User: The target is the bacterial cytotoxic translational repressor of a toxin-antitoxin stability system.

Target sequence: MDKIEKLLRKAKKADRERLLAVLEAVREGKLEGLHVKRLTNSAFYRVRVGDFRIIFSIDHANKRILIESVSSRDENTYK

Starting antibody Fv, with heavy (HC) and light (LC) chains each numbered sequentially: VH: QVQLVQSGAEVKKPGASVKVSCKASGYTFSVDQLNWMRQAPGQGLEWMGWIILFGGSTTYADKFQGRVTFTLDTSISTAYMELSRLRSDDTAVYYCARPSDSGEDPNNALAIWGQGTLVTVSS VL: DVVMTQSPLSLPVTLGQPASISCRSSQSLDDDDGDTDLHWYLQKPGQSPQLLIYLASNRASGVPDRFSGSGSGTDFTLKISRVEAEDVGVYYCMQDDQIPYTFGQGTKLEIK

Predicted structure:
Amino acid sequence: MDKIEKLLRKAKKADRERLLAVLEAVREGKLEGLHVKRLTNSAFYRVRVGDFRIIFSIDHANKRILIESVSSRDENTYK
Amino acid sequence: QVQLVQSGAEVKKPGASVKVSCKASGYTFSVDQLNWMRQAPGQGLEWMGWIILFGGSTTYADKFQGRVTFTLDTSISTAYMELSRLRSDDTAVYYCARPSDSGEDPNNALAIWGQGTLVTVSS
Amino acid sequence: DVVMTQSPLSLPVTLGQPASISCRSSQSLDDDDGDTDLHWYLQKPGQSPQLLIYLASNRASGVPDRFSGSGSGTDFTLKISRVEAEDVGVYYCMQDDQIPYTFGQGTKLEIK
């Protein structure tokens, strides 16, 4: 089971809808107003959405963004 | 290593607009931010916002929201900052800056700075 | 906004002597990724700022080892073990933990 799918099932409906909207925006390169940071000593980037973190990378060959992971600050809160 | 070369000094009247350019020796396909700062004469540094080099998404400091626009022309590796409705207190040196793209120690700190563009706003 | 407060604002130093600059943030700069989002810049007379220290304690490429940074949370220090003539300029701390990014007021280092 994908950790993203598991996290989405546990989230409240409103949080899930917001997270899904931001995930889609990130995939499309629509990063307006998002605090994008490069993770130190890596090729990965991070964006926060409420209590969630989206980790992504760049697929340079295809010029697109790849979602690597989604997590929460405290996953036990959502279990 | 990317170098950032900015356009020359400008003198403007209050109410006008200014557009400062920032040309890179090569924009890579990345989500790194090109940041804009300014420095009034004899004063410290003030962050204005950034533009994401991949896709051109912008983030503006609230103070400048509605007056500043960042754009990117990837065909000539050039970013622009346009500030409208200029006031005398917009007189400053304007800088573009970004993280290093060398990859040895990737981090977000602004390692690469343009030389600065003086914008003078006077009656 | 995170307020960055530097001390002192003016720092006359004798060549070869140590110098120390303090920076305090209005909130912790320690982030969830384990980094401390505090950076130091030097602006030499007539020049653009240049990065000295990133993530509180790491020297940027080409920065001499007489420069060191330390601190976490809200209290940070930049030290120069032996001041040289080329160190003259204005030193800024800067945070990128929160939008908007903010700078300290600057510390002007001069040789007396």

Model: The structures are computed, so every effect on binding is a prediction rather than a measurement.

User: What does HC Asn108Asp do?

Model: It is predicted to impair binding and is dropped. In CDR-H3, Asn108 lies against target Lys37 and Arg38 and hydrogen bonds to the Arg38 backbone. The variant cannot be placed reliably, so the cause is uncertain, but aspartate lacks the amide's ability to donate a hydrogen bond.

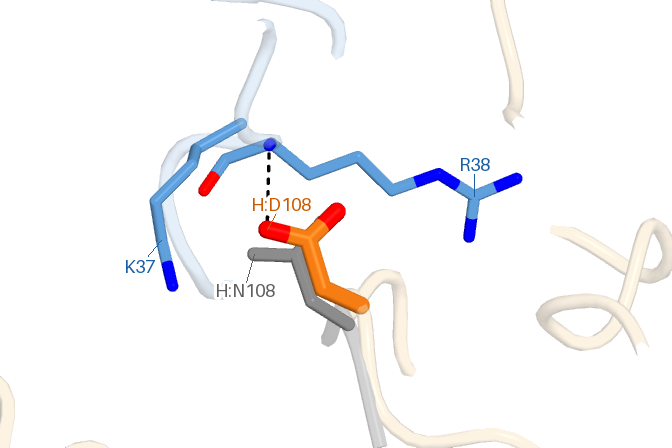
HC Asn108Asp beside target Lys37 and Arg38, with the old side chain gray, the new one orange and target residues blue. Here and below, any dashes link polar atoms that lie close in one sampled model; the discussion ignores those that don't recur across predictions.

User: How about HC Val31Tyr + HC Thr58Lys?

Model: The pair is predicted to be harmless but no help, so the starting design stays. In CDR-H1, Val31 touches target Tyr45, Phe56 and Ile58, whereas tyrosine reaches only Ile58. In CDR-H2, lysine keeps the backbone's hydrogen bonds to target Glu32 and Gly33 but loses threonine's side-chain bond to Glu32. Their separate effects are unknown.

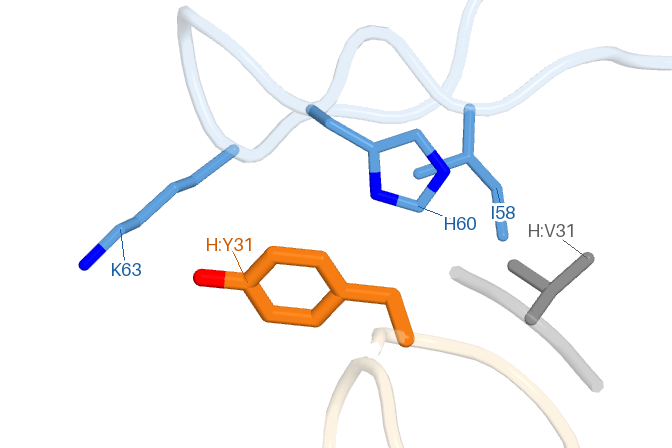
HC Val31Tyr near target Ile58, His60 and Lys63, with the old binder laid onto the new pose.

User: And HC Phe29Gln + HC Asn108Tyr?

Model: This variant is expected to be a much weaker binder and is discarded. It has no dependable modeled pose. Glutamine removes a CDR-H1 ring that rests on target Ile58, His60 and Lys63, while tyrosine removes the amide bonded to the target Arg38 backbone. Either loss could matter.

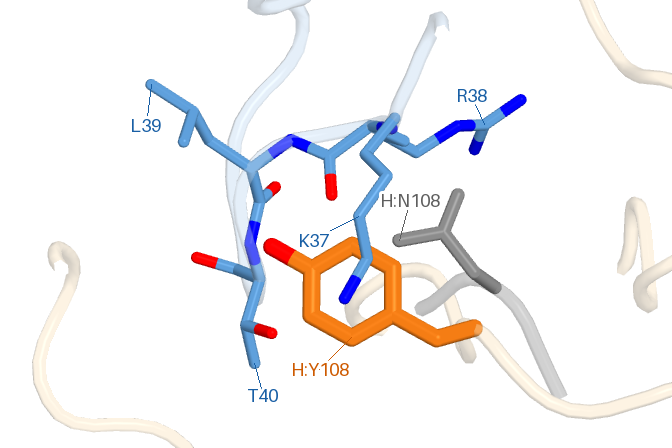
HC Asn108Tyr laid onto the earlier design's pose, near target Lys37, Arg38, Leu39 and Thr40.

User: What happens with LC Asp97Gln?

Model: It is predicted to improve binding, giving the best design so far. Aspartate in CDR-L3 only grazes target His35, whereas glutamine hydrogen bonds to it through its own backbone. Elsewhere, LC Asp31 gains salt bridges to target Arg46 and Arg48, and HC Phe54 meets target Ile58, although the links from LC Asp33 to target Arg53 and from the HC Thr58 backbone to target Glu32 disappear. The benefit may come from how the loops settle.

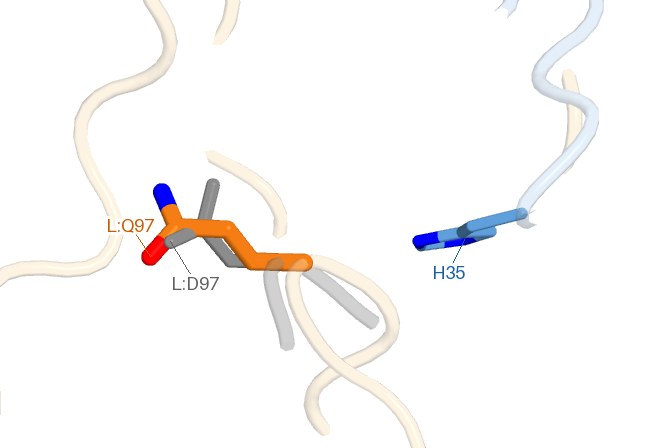
LC Asp97Gln beside target His35.

User: What about HC Gly103Glu + HC Pro106Gln?

Model: Together they are predicted to stabilize the complex, and both are carried forward. Neither residue at HC 103 in CDR-H3 holds a lasting target contact. HC Gln106 keeps proline's backbone bond and packing with target Asn41, while trading contact with target Arg38 for Ser42. HC Thr58 also gains hydrogen bonds to target Glu32. A flexible amide may suit this polar target loop, but neither replacement can be credited alone.

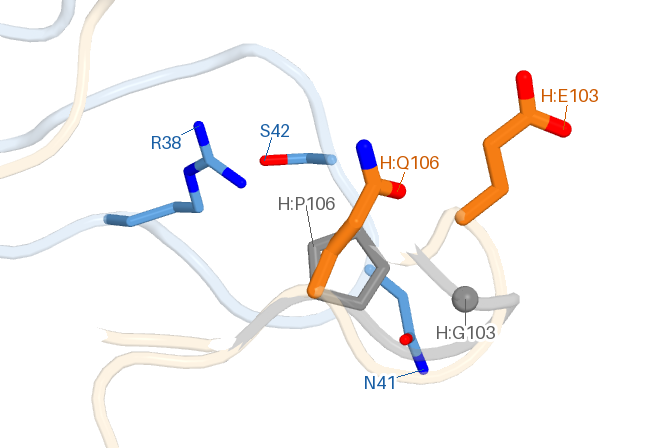
HC Gly103Glu + HC Pro106Gln with target Arg38, Asn41 and Ser42.

User: How does HC Ser57Asp fare?

Model: It is predicted to destabilize the complex greatly, so serine stays. This CDR-H2 serine hydrogen bonds to the backbones of target Gly29 and Leu31. Aspartate still nestles against that loop, but loses the Gly29 bond and brings negative charge close to target Glu32. Repulsion and the missing hydroxyl probably outweigh a salt bridge gained between LC Asp32 and target Arg73.

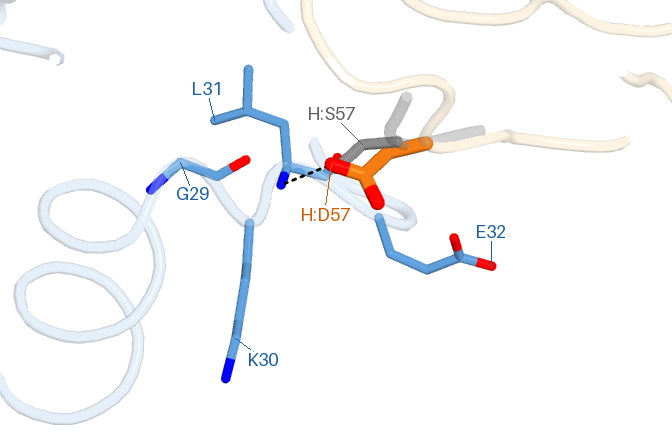
HC Ser57Asp beside target Gly29, Lys30, Leu31 and Glu32.

User: And HC Thr59Asp?

Model: This replacement is predicted to be harmful and is left out. Threonine in CDR-H2 sits against target Gly33 and hydrogen bonds to its backbone, while aspartate hardly reaches it. HC Thr58 loses its bonds to target Glu32, though HC Ser57 gains one, and HC Trp50 parts from target His35. The surrounding patch appears to loosen.

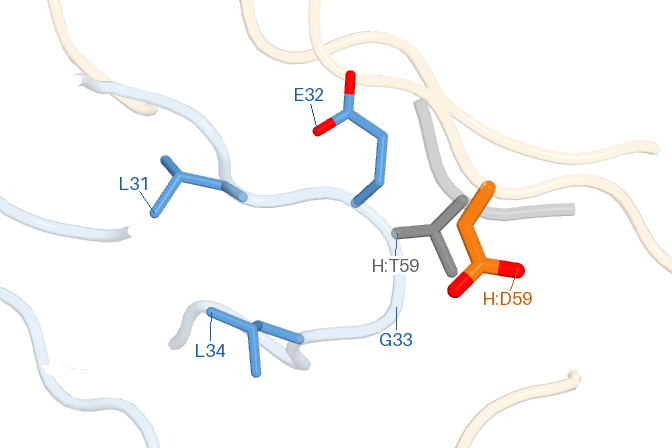
HC Thr59Asp near target Leu31, Glu32, Gly33 and Leu34.

User: What does HC Gln106Asp do?

Model: A much weaker binder is expected, so glutamine remains. Aspartate keeps the contacts with target Asn41 but loses Ser42. Further away, HC Arg98 comes near the like-charged target Arg38, LC Asp32 loses its salt bridge to target Arg46, and LC Gln97 loses its bond to target His35. These scattered changes may account for the large effect.

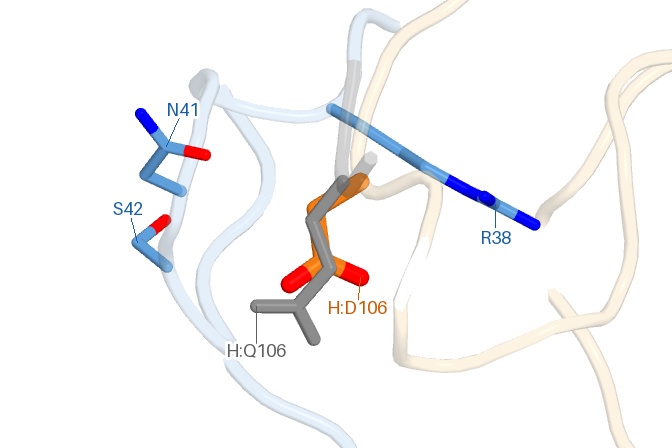
HC Gln106Asp with target Arg38, Asn41 and Ser42.

User: What about HC Thr59Arg?

Model: It is predicted to impair binding severely and is not kept. The variant has no trustworthy pose to compare with threonine's hold on target Gly33. Since both aspartate and arginine fare poorly, the site probably favors a small, neutral hydrogen bond donor.

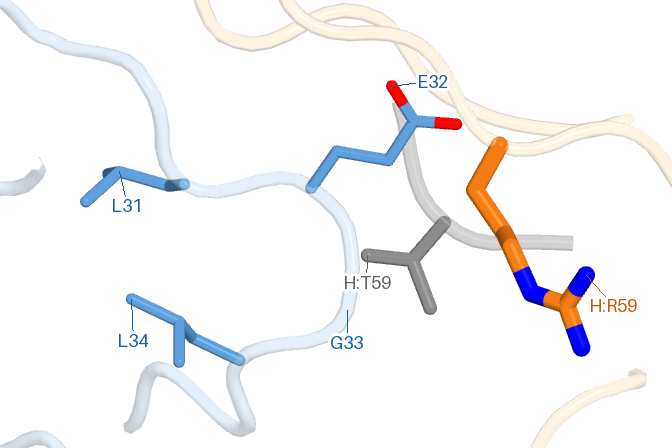
HC Thr59Arg near target Leu31, Glu32, Gly33 and Leu34.

User: How does HC Ile52Val compare?

Model: It is predicted to destabilize the complex, so isoleucine stays. Ile52 in CDR-H2 fits against target Leu31 and Val36, while the shorter valine only brushes Leu31. HC Gln33 picks up packing with target Val36, apparently too little to replace the hydrophobic contact.

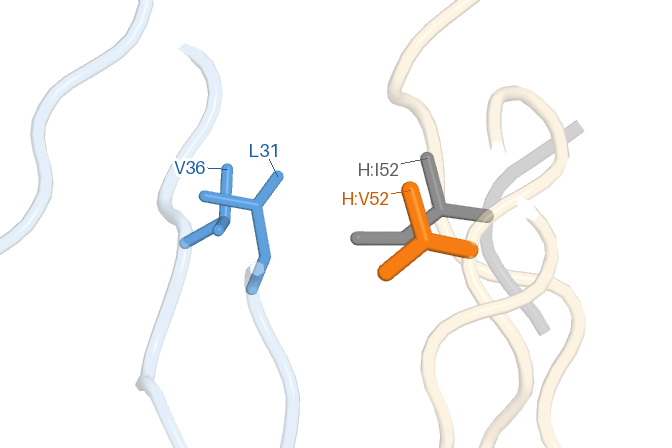
HC Ile52Val beside target Leu31 and Val36.

User: And HC Ser57Pro + LC Asp33Tyr?

Model: The combination is predicted to be very harmful and is dropped. Proline removes the hydroxyl that bonds to target Gly29 and Leu31. Tyrosine removes a CDR-L1 charge that pairs with target Lys37 and Arg46. Both losses are plausible causes, but the variant's placement is too uncertain to show what happens.

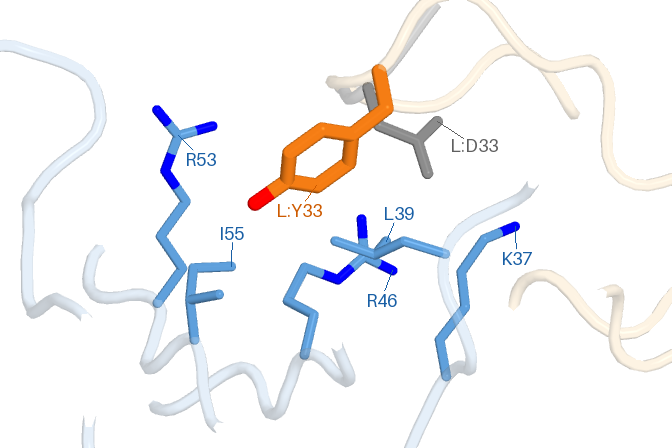
LC Asp33Tyr near target Lys37, Leu39, Arg46, Arg53 and Ile55.

User: What happens with HC Val31Leu?

Model: This variant is expected to be a stronger binder and becomes the best design so far. Just before the replacement, valine touches target Tyr45, Ile58 and His60. Leucine spreads across target Tyr45, Phe56, Ser57, Ile58 and Ile65, and neighboring HC Asp32 also settles against Tyr45. Fuller coverage of these largely hydrophobic strands likely outweighs losing the HC Thr58 backbone bond to target Glu32 and the LC Asp33 contact with target Leu39.

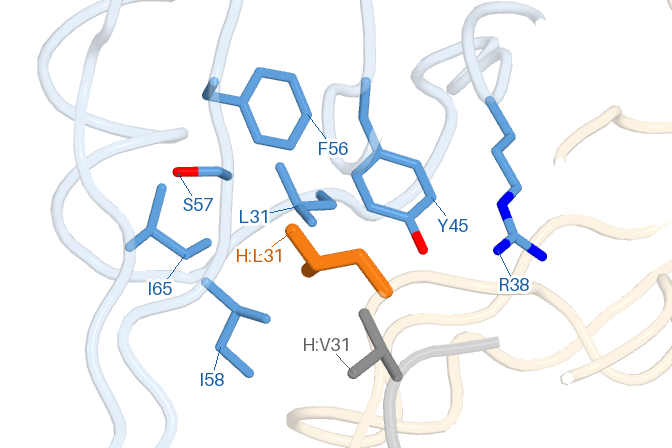
HC Val31Leu among target Leu31, Arg38, Tyr45, Phe56, Ser57, Ile58 and Ile65.

User: What about LC Ile99Pro?

Model: It is predicted to leave binding about the same and is not adopted. Either residue at this CDR-L3 position leans on target His35. LC Asp96 loses its backbone bond to that histidine, at no evident cost.

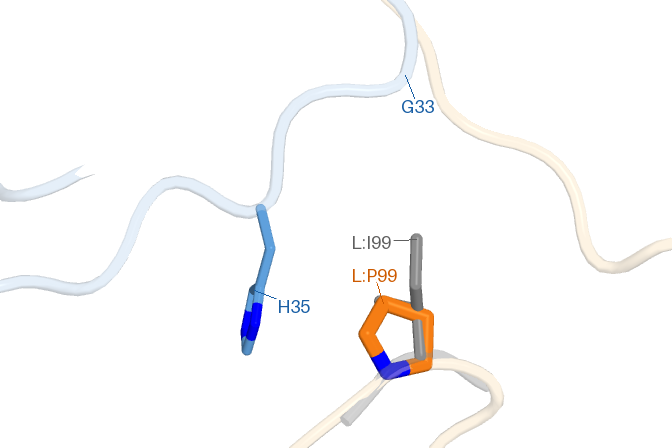
LC Ile99Pro beside target Gly33 and His35.

User: And HC Leu31Tyr?

Model: Tyrosine is predicted to impair binding, so leucine is retained. Leucine's broad contact with the target strands shrinks to Ile58 alone, as in the earlier tyrosine variant. The rigid ring probably fits this surface less well, suggesting that shape matters more than bulk.

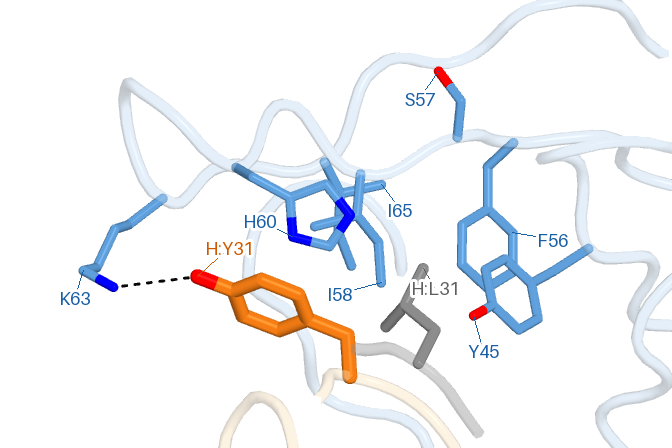
HC Leu31Tyr near target Tyr45, Phe56, Ser57, Ile58, His60, Lys63 and Ile65.

User: How does HC Ser57Thr + LC Gln97Arg fare?

Model: The pair is predicted to destabilize the complex sharply, and neither is kept. Threonine preserves serine's bonds and packing. Arginine loses the backbone bond to target His35 and sits near the positively charged target Arg48. LC Asp96 also loses its bond to target His35, and HC Leu31 its contact with target Ser57. Repulsion is a plausible cause, though neither replacement is tested alone.

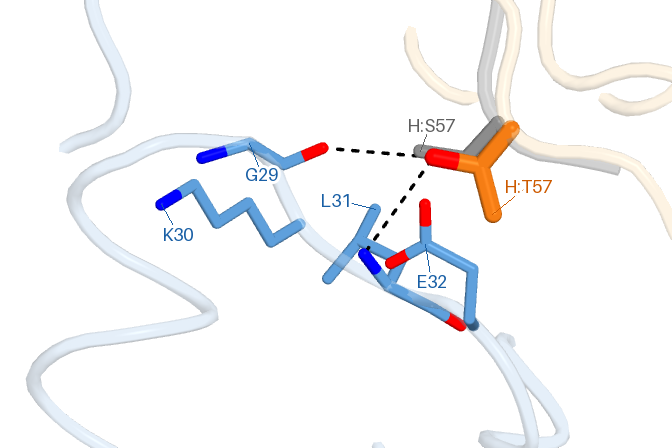
HC Ser57Thr beside target Gly29, Lys30, Leu31 and Glu32.

User: What does HC Asn108His do?

Model: It is predicted to be harmful, so asparagine stays. Histidine still lies against target Lys37 and Arg38 but lacks the bond to the Arg38 backbone. LC Asp31 and LC Asp32 lose salt bridges to target Arg46, as does LC Asp33 to target Lys37. With the aspartate and tyrosine variants, this suggests that the small amide's geometry matters.

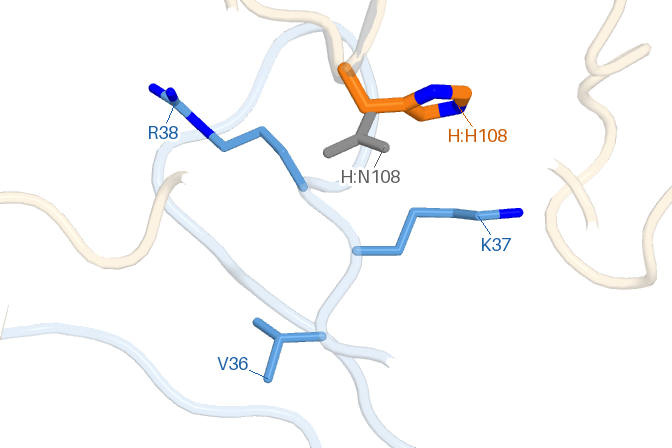
HC Asn108His beside target Val36, Lys37 and Arg38.

User: And HC Gln106Ser + LC Ile99Asn?

Model: This variant is expected to be a weaker binder and is set aside. Serine hydrogen bonds to the backbones of target Asn41 and Ser42 but gives up glutamine's packing there and against Arg38. Asparagine only skims target Gly33, Leu34 and His35, where isoleucine rests on the histidine. HC Asn108 also loses contact with target Lys37, and LC Tyr101 its bond to target His35. Reduced packing at either site could be responsible.

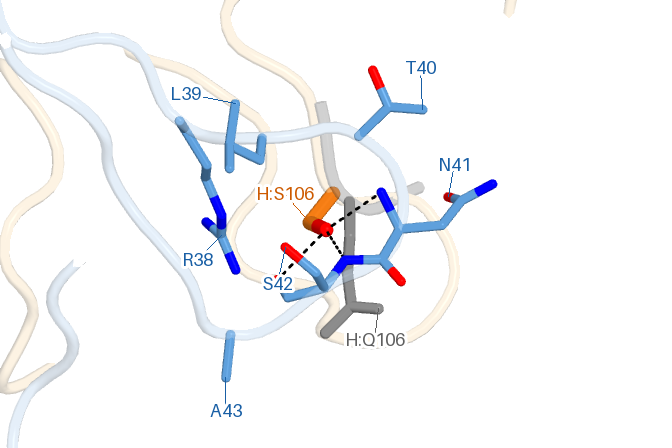
HC Gln106Ser beside the target loop from Arg38 to Ala43.

User: Which design is best overall?

Model: It carries HC Val31Leu + HC Gly103Glu + HC Pro106Gln + LC Asp97Gln. It is expected to be a much stronger binder than the starting design, with moderate confidence in its modeled interface.

Final sequence: VH: QVQLVQSGAEVKKPGASVKVSCKASGYTFSLDQLNWMRQAPGQGLEWMGWIILFGGSTTYADKFQGRVTFTLDTSISTAYMELSRLRSDDTAVYYCARPSDSEEDQNNALAIWGQGTLVTVSS VL: DVVMTQSPLSLPVTLGQPASISCRSSQSLDDDDGDTDLHWYLQKPGQSPQLLIYLASNRASGVPDRFSGSGSGTDFTLKISRVEAEDVGVYYCMQDQQIPYTFGQGTKLEIK

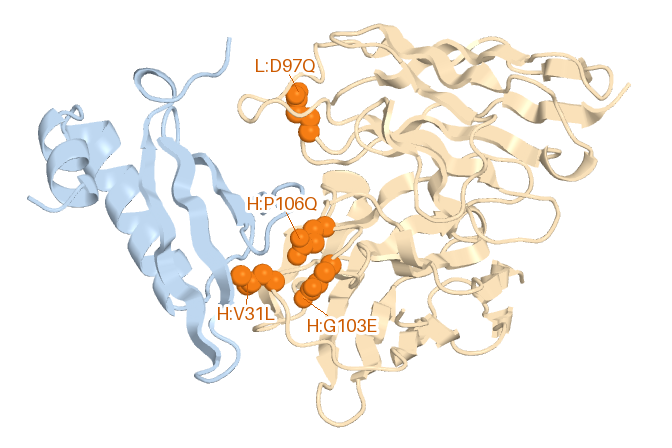
The whole final complex, with the target pale blue, the binder pale orange and side chains that differ from the start as orange spheres.

User: What does this target want from a binder?

Model: The predictions favor well-fitted hydrophobic side chains over the target strands around Tyr45, Ile58 and Ile65, especially leucine at HC 31, alongside HC Phe29 and HC Phe54. Isoleucine at HC 52 covers target Leu31 and Val36.

Along the target's loop backbones, they favor neutral hydrogen bonding residues: HC Ser57, HC Thr59, HC Gln106 and HC Asn108. Target His35 is surrounded by HC Trp50, LC Tyr101 and a nonpolar residue at LC 99, with glutamine preferred at LC 97. Aspartates at LC 31, 32, 33, 35 and 37 meet the basic patch around target Lys37, Arg46 and Arg48, although none is tested alone.

The predictions argue against aspartate at HC 57, 59, 106 or 108, arginine at HC 59 and possibly LC 97, rings at HC 31 or 108, and a shorter side chain at HC 52. Negative charge appears to suit the basic patch, while neutral polar groups suit the exposed backbone.